The target is a bacterial type II toxin-antitoxin system HigB family toxin.

Target sequence: MRVISEKTLRTFWERYPTAEKPLQAWLAEVKRAQWASPAQVKTRFPNASIIRDNRLVFDIGGTRFRLVVWINYTHQAIYVKWFGTHAEYDRIDVERVEP

Starting minibinder sequence: DDDLELFIAVASEINEEEDDPDLAIIIRALQRVLRHRRRHHHHHYRNNQDMYQSVSQAAFNPQHGQEAQQHRDRLEPKFPRYFQRYLQFKRENQ

Predicted starting complex, target first:
Amino acid sequence: MRVISEKTLRTFWERYPTAEKPLQAWLAEVKRAQWASPAQVKTRFPNASIIRDNRLVFDIGGTRFRLVVWINYTHQAIYVKWFGTHAEYDRIDVERVEP
Amino acid sequence: DDDLELFIAVASEINEEEDDPDLAIIIRALQRVLRHRRRHHHHHYRNNQDMYQSVSQAAFNPQHGQEAQQHRDRLEPKFPRYFQRYLQFKRENQ
């Protein structure tokens, strides 16, 4: 799938250096993936949280970080919305956050 | 709904390469539209012309697109170009 964008992910691990390897691993998986549904995402990432309106939350680096994305399954695109620590994630509105 | 969010995503990726301040104004306006619309309201556009009109109207809506509306005479003529780039993305990624 196309990730919008890899440059955005790089800005996240520049801010959180310990996120670099887990974000790169996540990116490599997603680039190879051809997910057609949230169920297929959860098969690969069982701990992913399905939010409404095609938003998903991934656990990155174990429980340390959260990555919020929007997925378009028809066009095979992932729009990166937000990234931060677990504590920061608890303070956002995951359904409304925009880059 | 999905088409508007896809437009914003594609425009954002384009602008990472082009660094066009006028496209950035349009993106910010449309992101505010997404942030404030009803979460359960999904709208499928019937065709590309309907989508074009709806997205353009949203981008230049004074309530969320105050910056874009202020510069409408400069920005609106550029909108067809940005929309065509989005349509190209859709054709290539079907």

All structures and binding outcomes described here are predictions, with no experimental measurements behind them.

The first design mutates binder Glu5 to Met in helix 1. The glutamate lies against and hydrogen-bonds to target Trp70, forms a salt bridge with target Lys81, and sits near the like charge of target Glu98. The mutation is predicted to be strongly deleterious, and the starting sequence remains the baseline. No reliable binding pose emerges, probably because methionine cannot replace the polar interactions of the carboxylate.

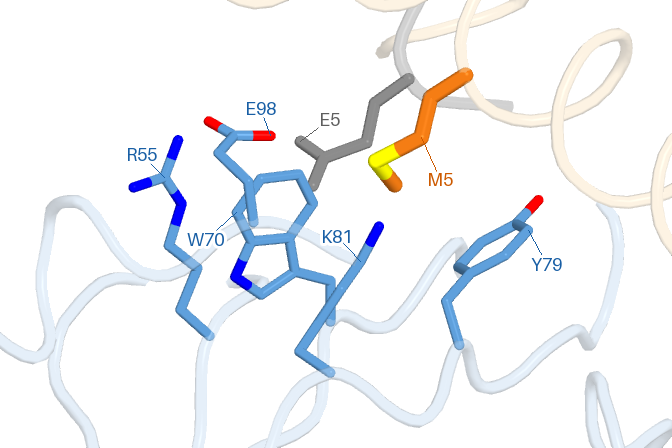
Binder Glu5 to Met, with the old side chain in gray, the new one in orange, and target Arg55, Trp70, Tyr79, Lys81 and Glu98 in blue. Only one of the repeated predictions is pictured each time, with dashes for its possible hydrogen bonds; the discussion ignores those that don't recur across predictions.

Binder Ser12 to Asp changes a helix 1 residue that hydrogen-bonds to target Tyr79. The modelled interaction gets stronger, and this design becomes the baseline. Asp12 keeps the hydrogen bond and also rests against the tyrosine. A carboxylate is a good acceptor for a phenolic hydroxyl, which, together with the added packing, may account for the gain.

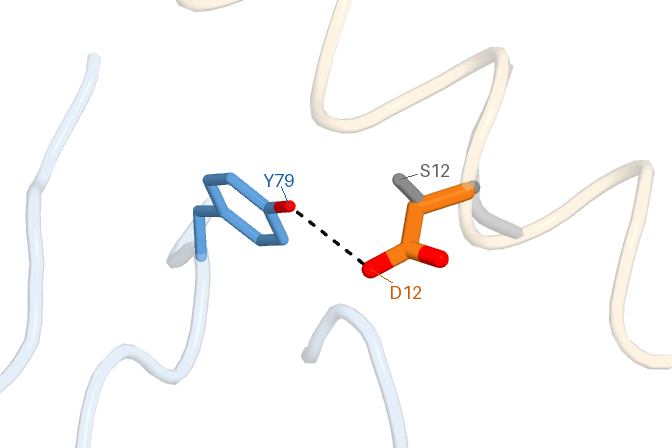
Binder Ser12 to Asp, shown with target Tyr79.

With Asp12 in place, the next design mutates binder Glu17 to Tyr, at a helix 1 position with no persistent target contact. This is predicted to destabilize the complex greatly, and the mutation is dropped. The binder can no longer be placed with confidence. Direct contacts do not explain the loss, although a negative charge in the vicinity of target Lys7 may matter.

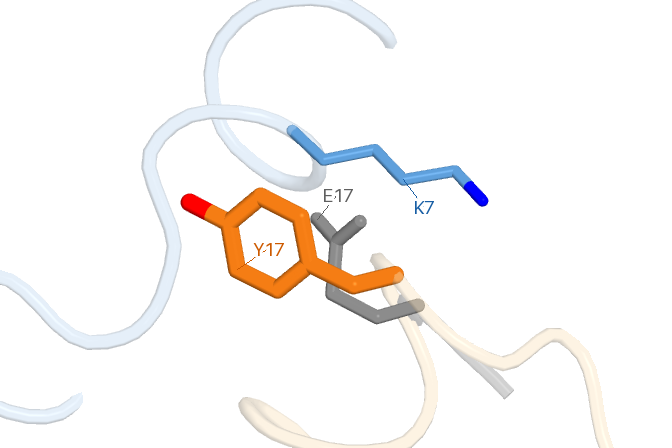
Binder Glu17 to Tyr, shown with target Lys7.

Near the start of helix 1, binder Asp2 to Glu lengthens a side chain that only grazes target Asn54 and Trp70. The change is predicted to be very harmful, so Asp2 stays. Glu2 brushes target Asn54 and Asn72, and binder Phe89 gains contact with target Ala77, but binder Gln31, Leu34 and Arg35 lose their respective contacts with target Tyr79, Glu98 and Arg96. Since the charge is unchanged, the extra length may be shifting how the binder sits.

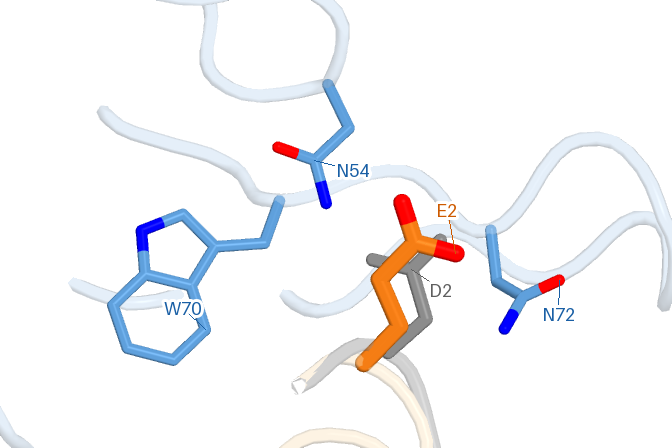
Binder Asp2 to Glu, with target Asn54, Trp70 and Asn72.

Binder Glu16 to Thr replaces a helix 1 residue that hydrogen-bonds to target Ser5 and Thr8 and lies along target Lys7. The modelled interaction gets much weaker, and the baseline is kept. No dependable pose is found. Threonine is probably too short to reach the same hydroxyl groups, and it offers no charge to complement the lysine.

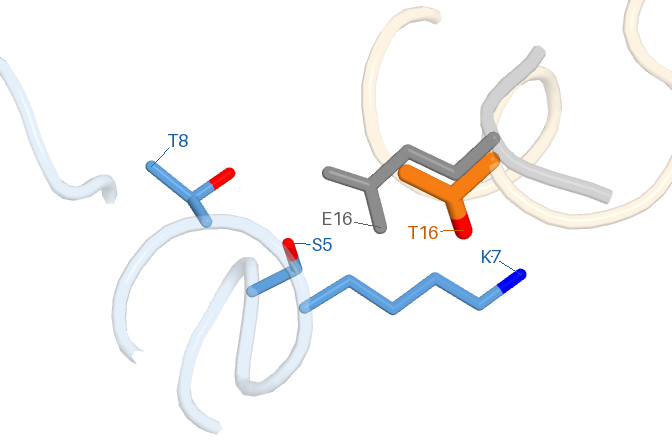
Binder Glu16 to Thr, overlaid on the baseline pose, with target Ser5, Lys7 and Thr8.

Binder Leu6 to Ile reshapes a hydrophobic helix 1 side chain that nestles against target Trp70 and His75. A strongly deleterious effect is predicted, and leucine is retained. The variant has no well-defined binding mode. As the two residues are isomers, shape is the likely cause: branching next to the backbone may fit these rings poorly and is less favorable in a helix.

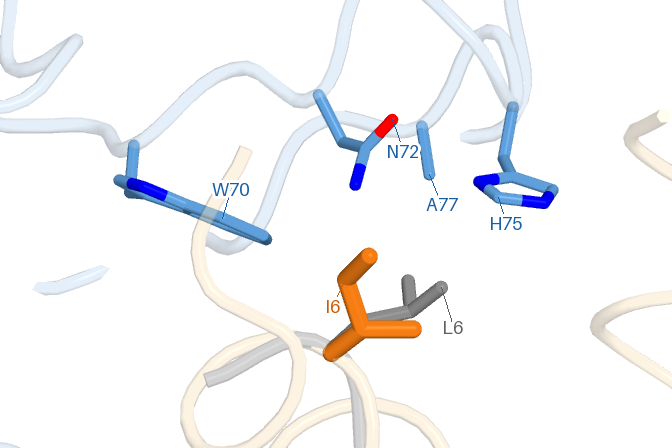
Binder Leu6 to Ile, overlaid on the baseline pose, with target Trp70, Asn72, His75 and Ala77.

The next design mutates binder Glu13 to Val in helix 1, where the glutamate forms a salt bridge with target Arg2 and leans on target Ile4. The mutation is predicted to be highly destabilizing and is not kept. The binder's placement becomes uncertain, plausibly because a short, nonpolar side chain cannot pair with the arginine.

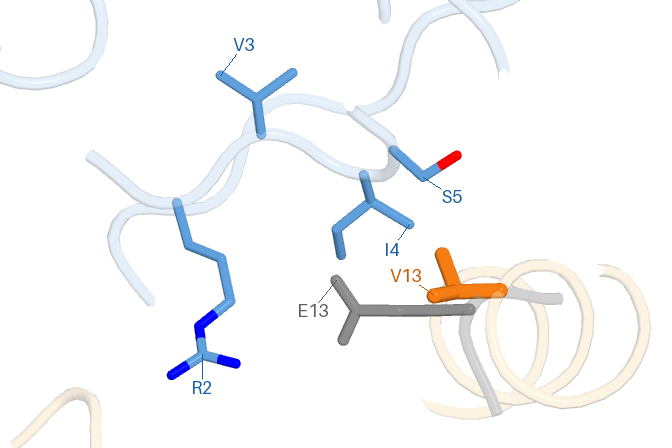
Binder Glu13 to Val, with target Arg2, Val3, Ile4 and Ser5.

Binder Glu17 to Asn revisits the helix 1 glutamate that has no lasting partner on the target. The modelled interaction becomes far weaker, leaving the baseline unchanged. As with tyrosine, no reliable pose results. Similar outcomes for a large aromatic and a small amide suggest that losing glutamate is the problem, perhaps through its charge or its support of the helix.

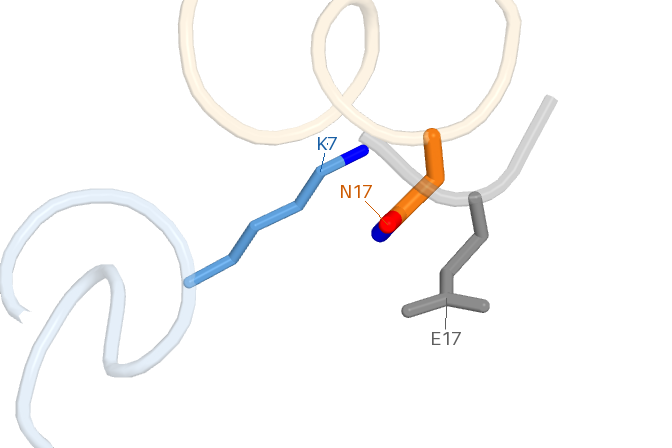
Binder Glu17 to Asn, shown with target Lys7.

In helix 3, binder Ser56 to Tyr alters a residue that lies away from the target. It is predicted to be very harmful and is discarded. The complex has no convincing arrangement, which interface contacts cannot explain. One possibility is that the large ring disturbs the binder's own fold.

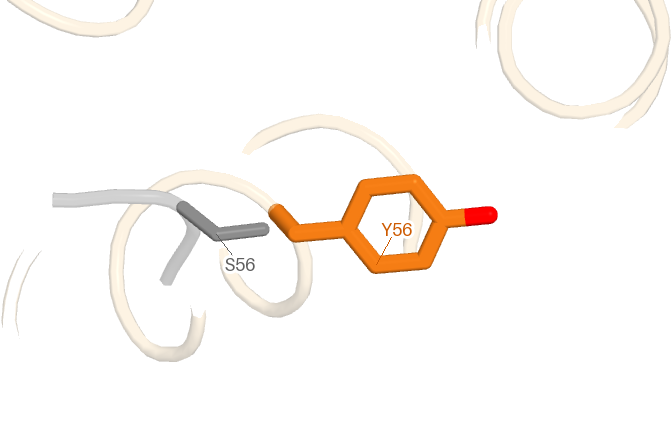
Binder Ser56 to Tyr, with no target residue close enough to be drawn.

Binder Lys90 to Met removes the charge from a helix 4 side chain that rests on target His75. The mutation is predicted to be deleterious, and Lys90 stays. Met90 still touches His75, while binder Asn93 gains a hydrogen bond to target Arg2 and binder Arg35 loses its backbone hydrogen bond with target Arg96. Because the local packing survives, the lysine's charged tip may contribute something that methionine lacks.

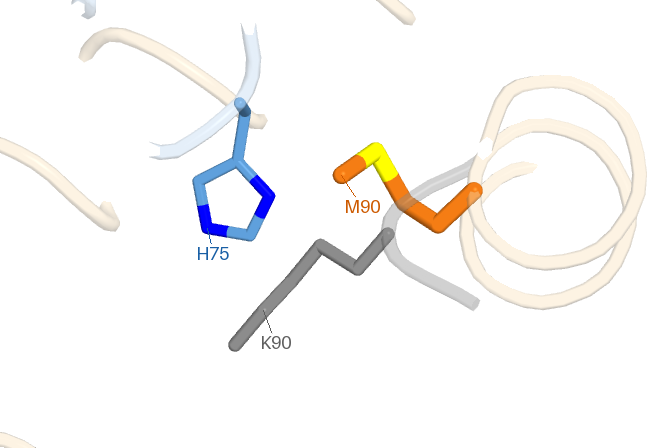
Binder Lys90 to Met, shown with target His75.

In helix 2, binder Arg39 to Phe replaces an arginine that lies against the similarly charged target Arg52. The change is predicted to be neutral and is not carried forward. Phe39 makes no consistent contact with the target, so relief of repulsion may be offset by lost packing, or the position may simply matter little.

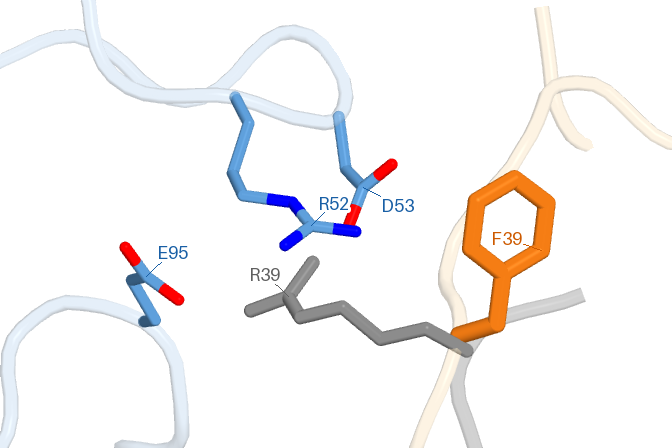
Binder Arg39 to Phe, with target Arg52, Asp53 and Glu95.

Binder Ala9 to Gly removes a helix 1 methyl group that sits against target Tyr79. The modelled interaction gets weaker, and alanine is kept. Gly9 only skims target Ile4 and Tyr79. Binder Phe89 gains contact with target Ala77, but Gln31, Leu34 and Arg35 in helix 2 lose their earlier contacts, and binder Arg35 and Arg38 approach the like charges of target Arg96 and Arg55. Looser packing and a more flexible helix are both plausible causes.

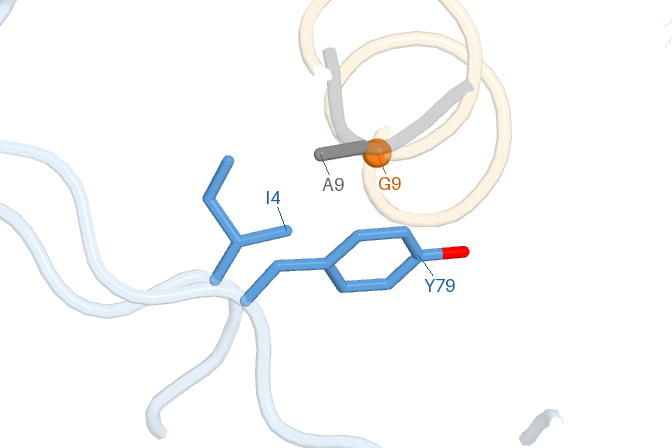
Binder Ala9 to Gly, with target Ile4 and Tyr79.

Binder Pro80 to Gln changes a helix 4 residue that does not engage the target. It is predicted to be beneficial, and Gln80 joins Asp12 in the baseline. The glutamine also stays clear of the target. Elsewhere, binder Asp2 gains a hydrogen bond to target Asn54, while binder Gln31, Leu34 and Arg35 let go of target Tyr79, Glu98 and Arg96. The benefit is presumably indirect, since replacing proline can make a helix more regular. Those helix 2 contacts appear dispensable, so their loss alone is unlikely to explain the earlier results at positions 2 and 9.

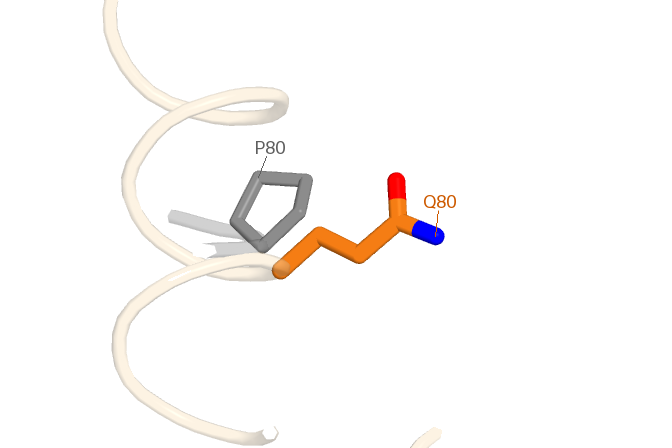
Binder Pro80 to Gln, with no target residue near enough to be shown.

On this baseline, binder Glu13 to Ile again replaces the partner of target Arg2 and Ile4. The mutation is predicted to destabilize the complex severely and is set aside. No trustworthy pose is obtained. Like valine, isoleucine is uncharged and branched near the backbone, which supports the inference that hydrophobic contact cannot stand in for the salt bridge.

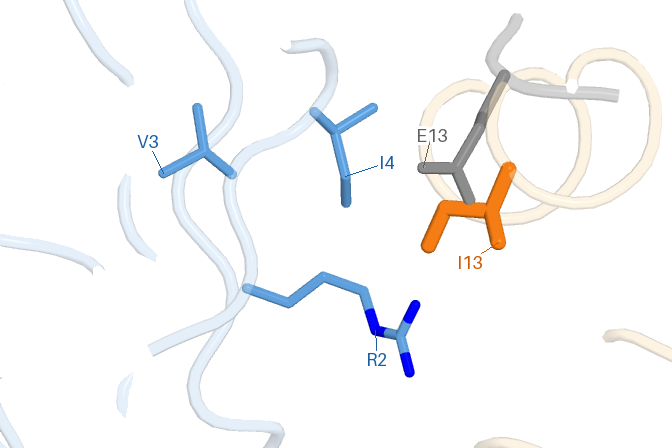
Binder Glu13 to Ile, with target Arg2, Val3 and Ile4.

Binder Arg35 to Gln alters a helix 2 residue that now has no stable target contact. This is predicted to be harmless but brings no clear gain, so the baseline keeps arginine. Gln35 makes only glancing contact with target Glu98, consistent with a peripheral role for this helix.

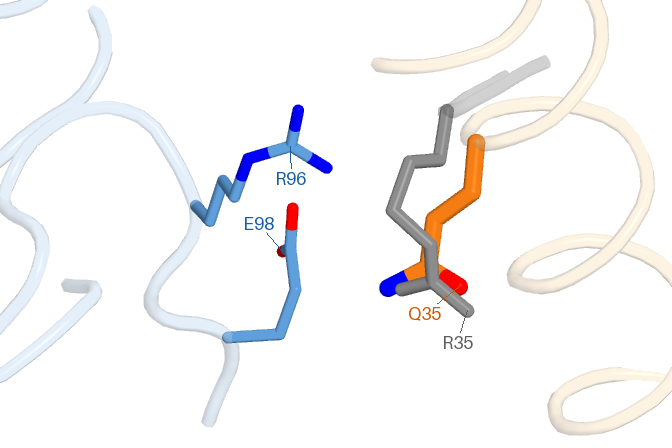
Binder Arg35 to Gln, with target Arg96 and Glu98.

Binder Glu5 to Lys reverses the charge of the residue that hydrogen-bonds to target Trp70 and pairs with target Lys81, close to target Glu98. The effect is predicted to be harmful, and Glu5 is retained. Lys5 still lies against Trp70, but the hydrogen bond and salt bridge are gone. Binder Asp2 also loses its bond to target Asn54, while binder Glu16 gains a backbone hydrogen bond with target Lys7. Loss of the carboxylate fits both mutations at this position, although the contacts do not explain why lysine keeps a defined pose and methionine does not.

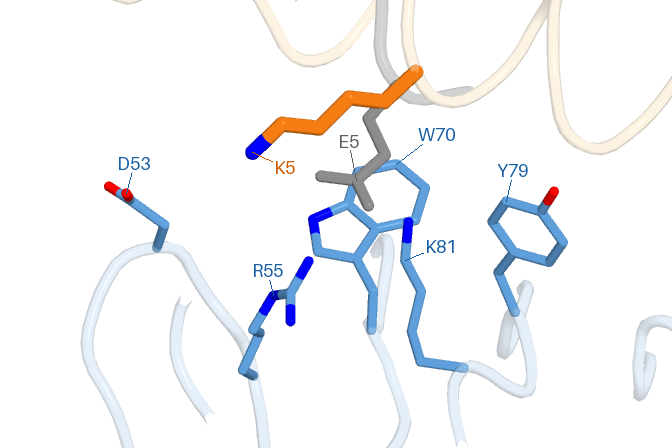
Binder Glu5 to Lys, with target Asp53, Arg55, Trp70, Tyr79 and Lys81.

Binder Ala9 to Ile enlarges the small helix 1 side chain that meets target Tyr79. The modelled interaction gets far weaker, and the baseline stands. The variant settles into no reliable pose. Taken with the glycine result, this suggests a tight space that a methyl group fills and a larger, branched group overcrowds.

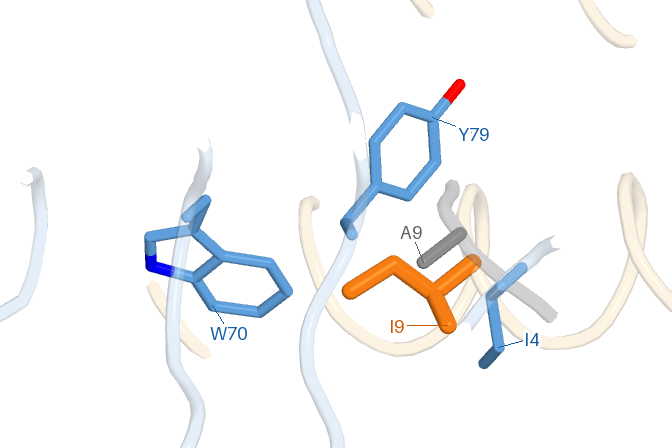
Binder Ala9 to Ile, with target Ile4, Trp70 and Tyr79.

The best design overall carries binder Ser12 to Asp and Pro80 to Gln. Its interface is predicted with confidence, and its modelled interaction is much stronger than that of the starting design.

Final sequence: DDDLELFIAVADEINEEEDDPDLAIIIRALQRVLRHRRRHHHHHYRNNQDMYQSVSQAAFNPQHGQEAQQHRDRLEPKFQRYFQRYLQFKRENQ

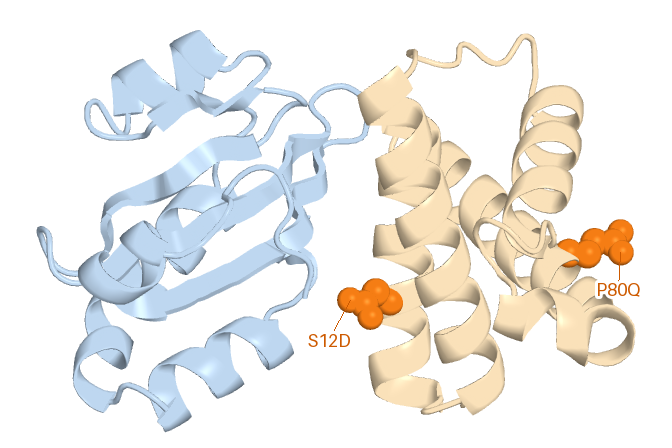
The whole final complex, with the target in pale blue, the binder in pale orange, and the mutated side chains, Asp12 and Gln80, as orange spheres.

For this target, the predictions favor an interface carried by binder helix 1, with closely fitted nonpolar residues among acidic ones. Binder Leu6 meets target Trp70 and His75, while binder Ile8 and Ala9 meet target Tyr79. Position 6 prefers leucine to its isomer, and position 9 prefers alanine to either glycine or isoleucine. The favored acids are Asp2 for target Asn54, Glu5 for target Trp70 and Lys81, Asp12 for target Tyr79, Glu13 for target Arg2, and Glu16 for target Ser5, Lys7 and Thr8.

Binder helix 4 adds Phe89 against target Arg2 and Ala77 and Lys90 against target His75, and it fares better with glutamine than proline at position 80. Positions 35 and 39 in helix 2 appear tolerant. The predictions disfavor removing the tested helix 1 glutamates, including Glu17 despite its lack of a direct partner, lengthening Asp2, exchanging Lys90 for methionine, or placing a bulky ring at position 56.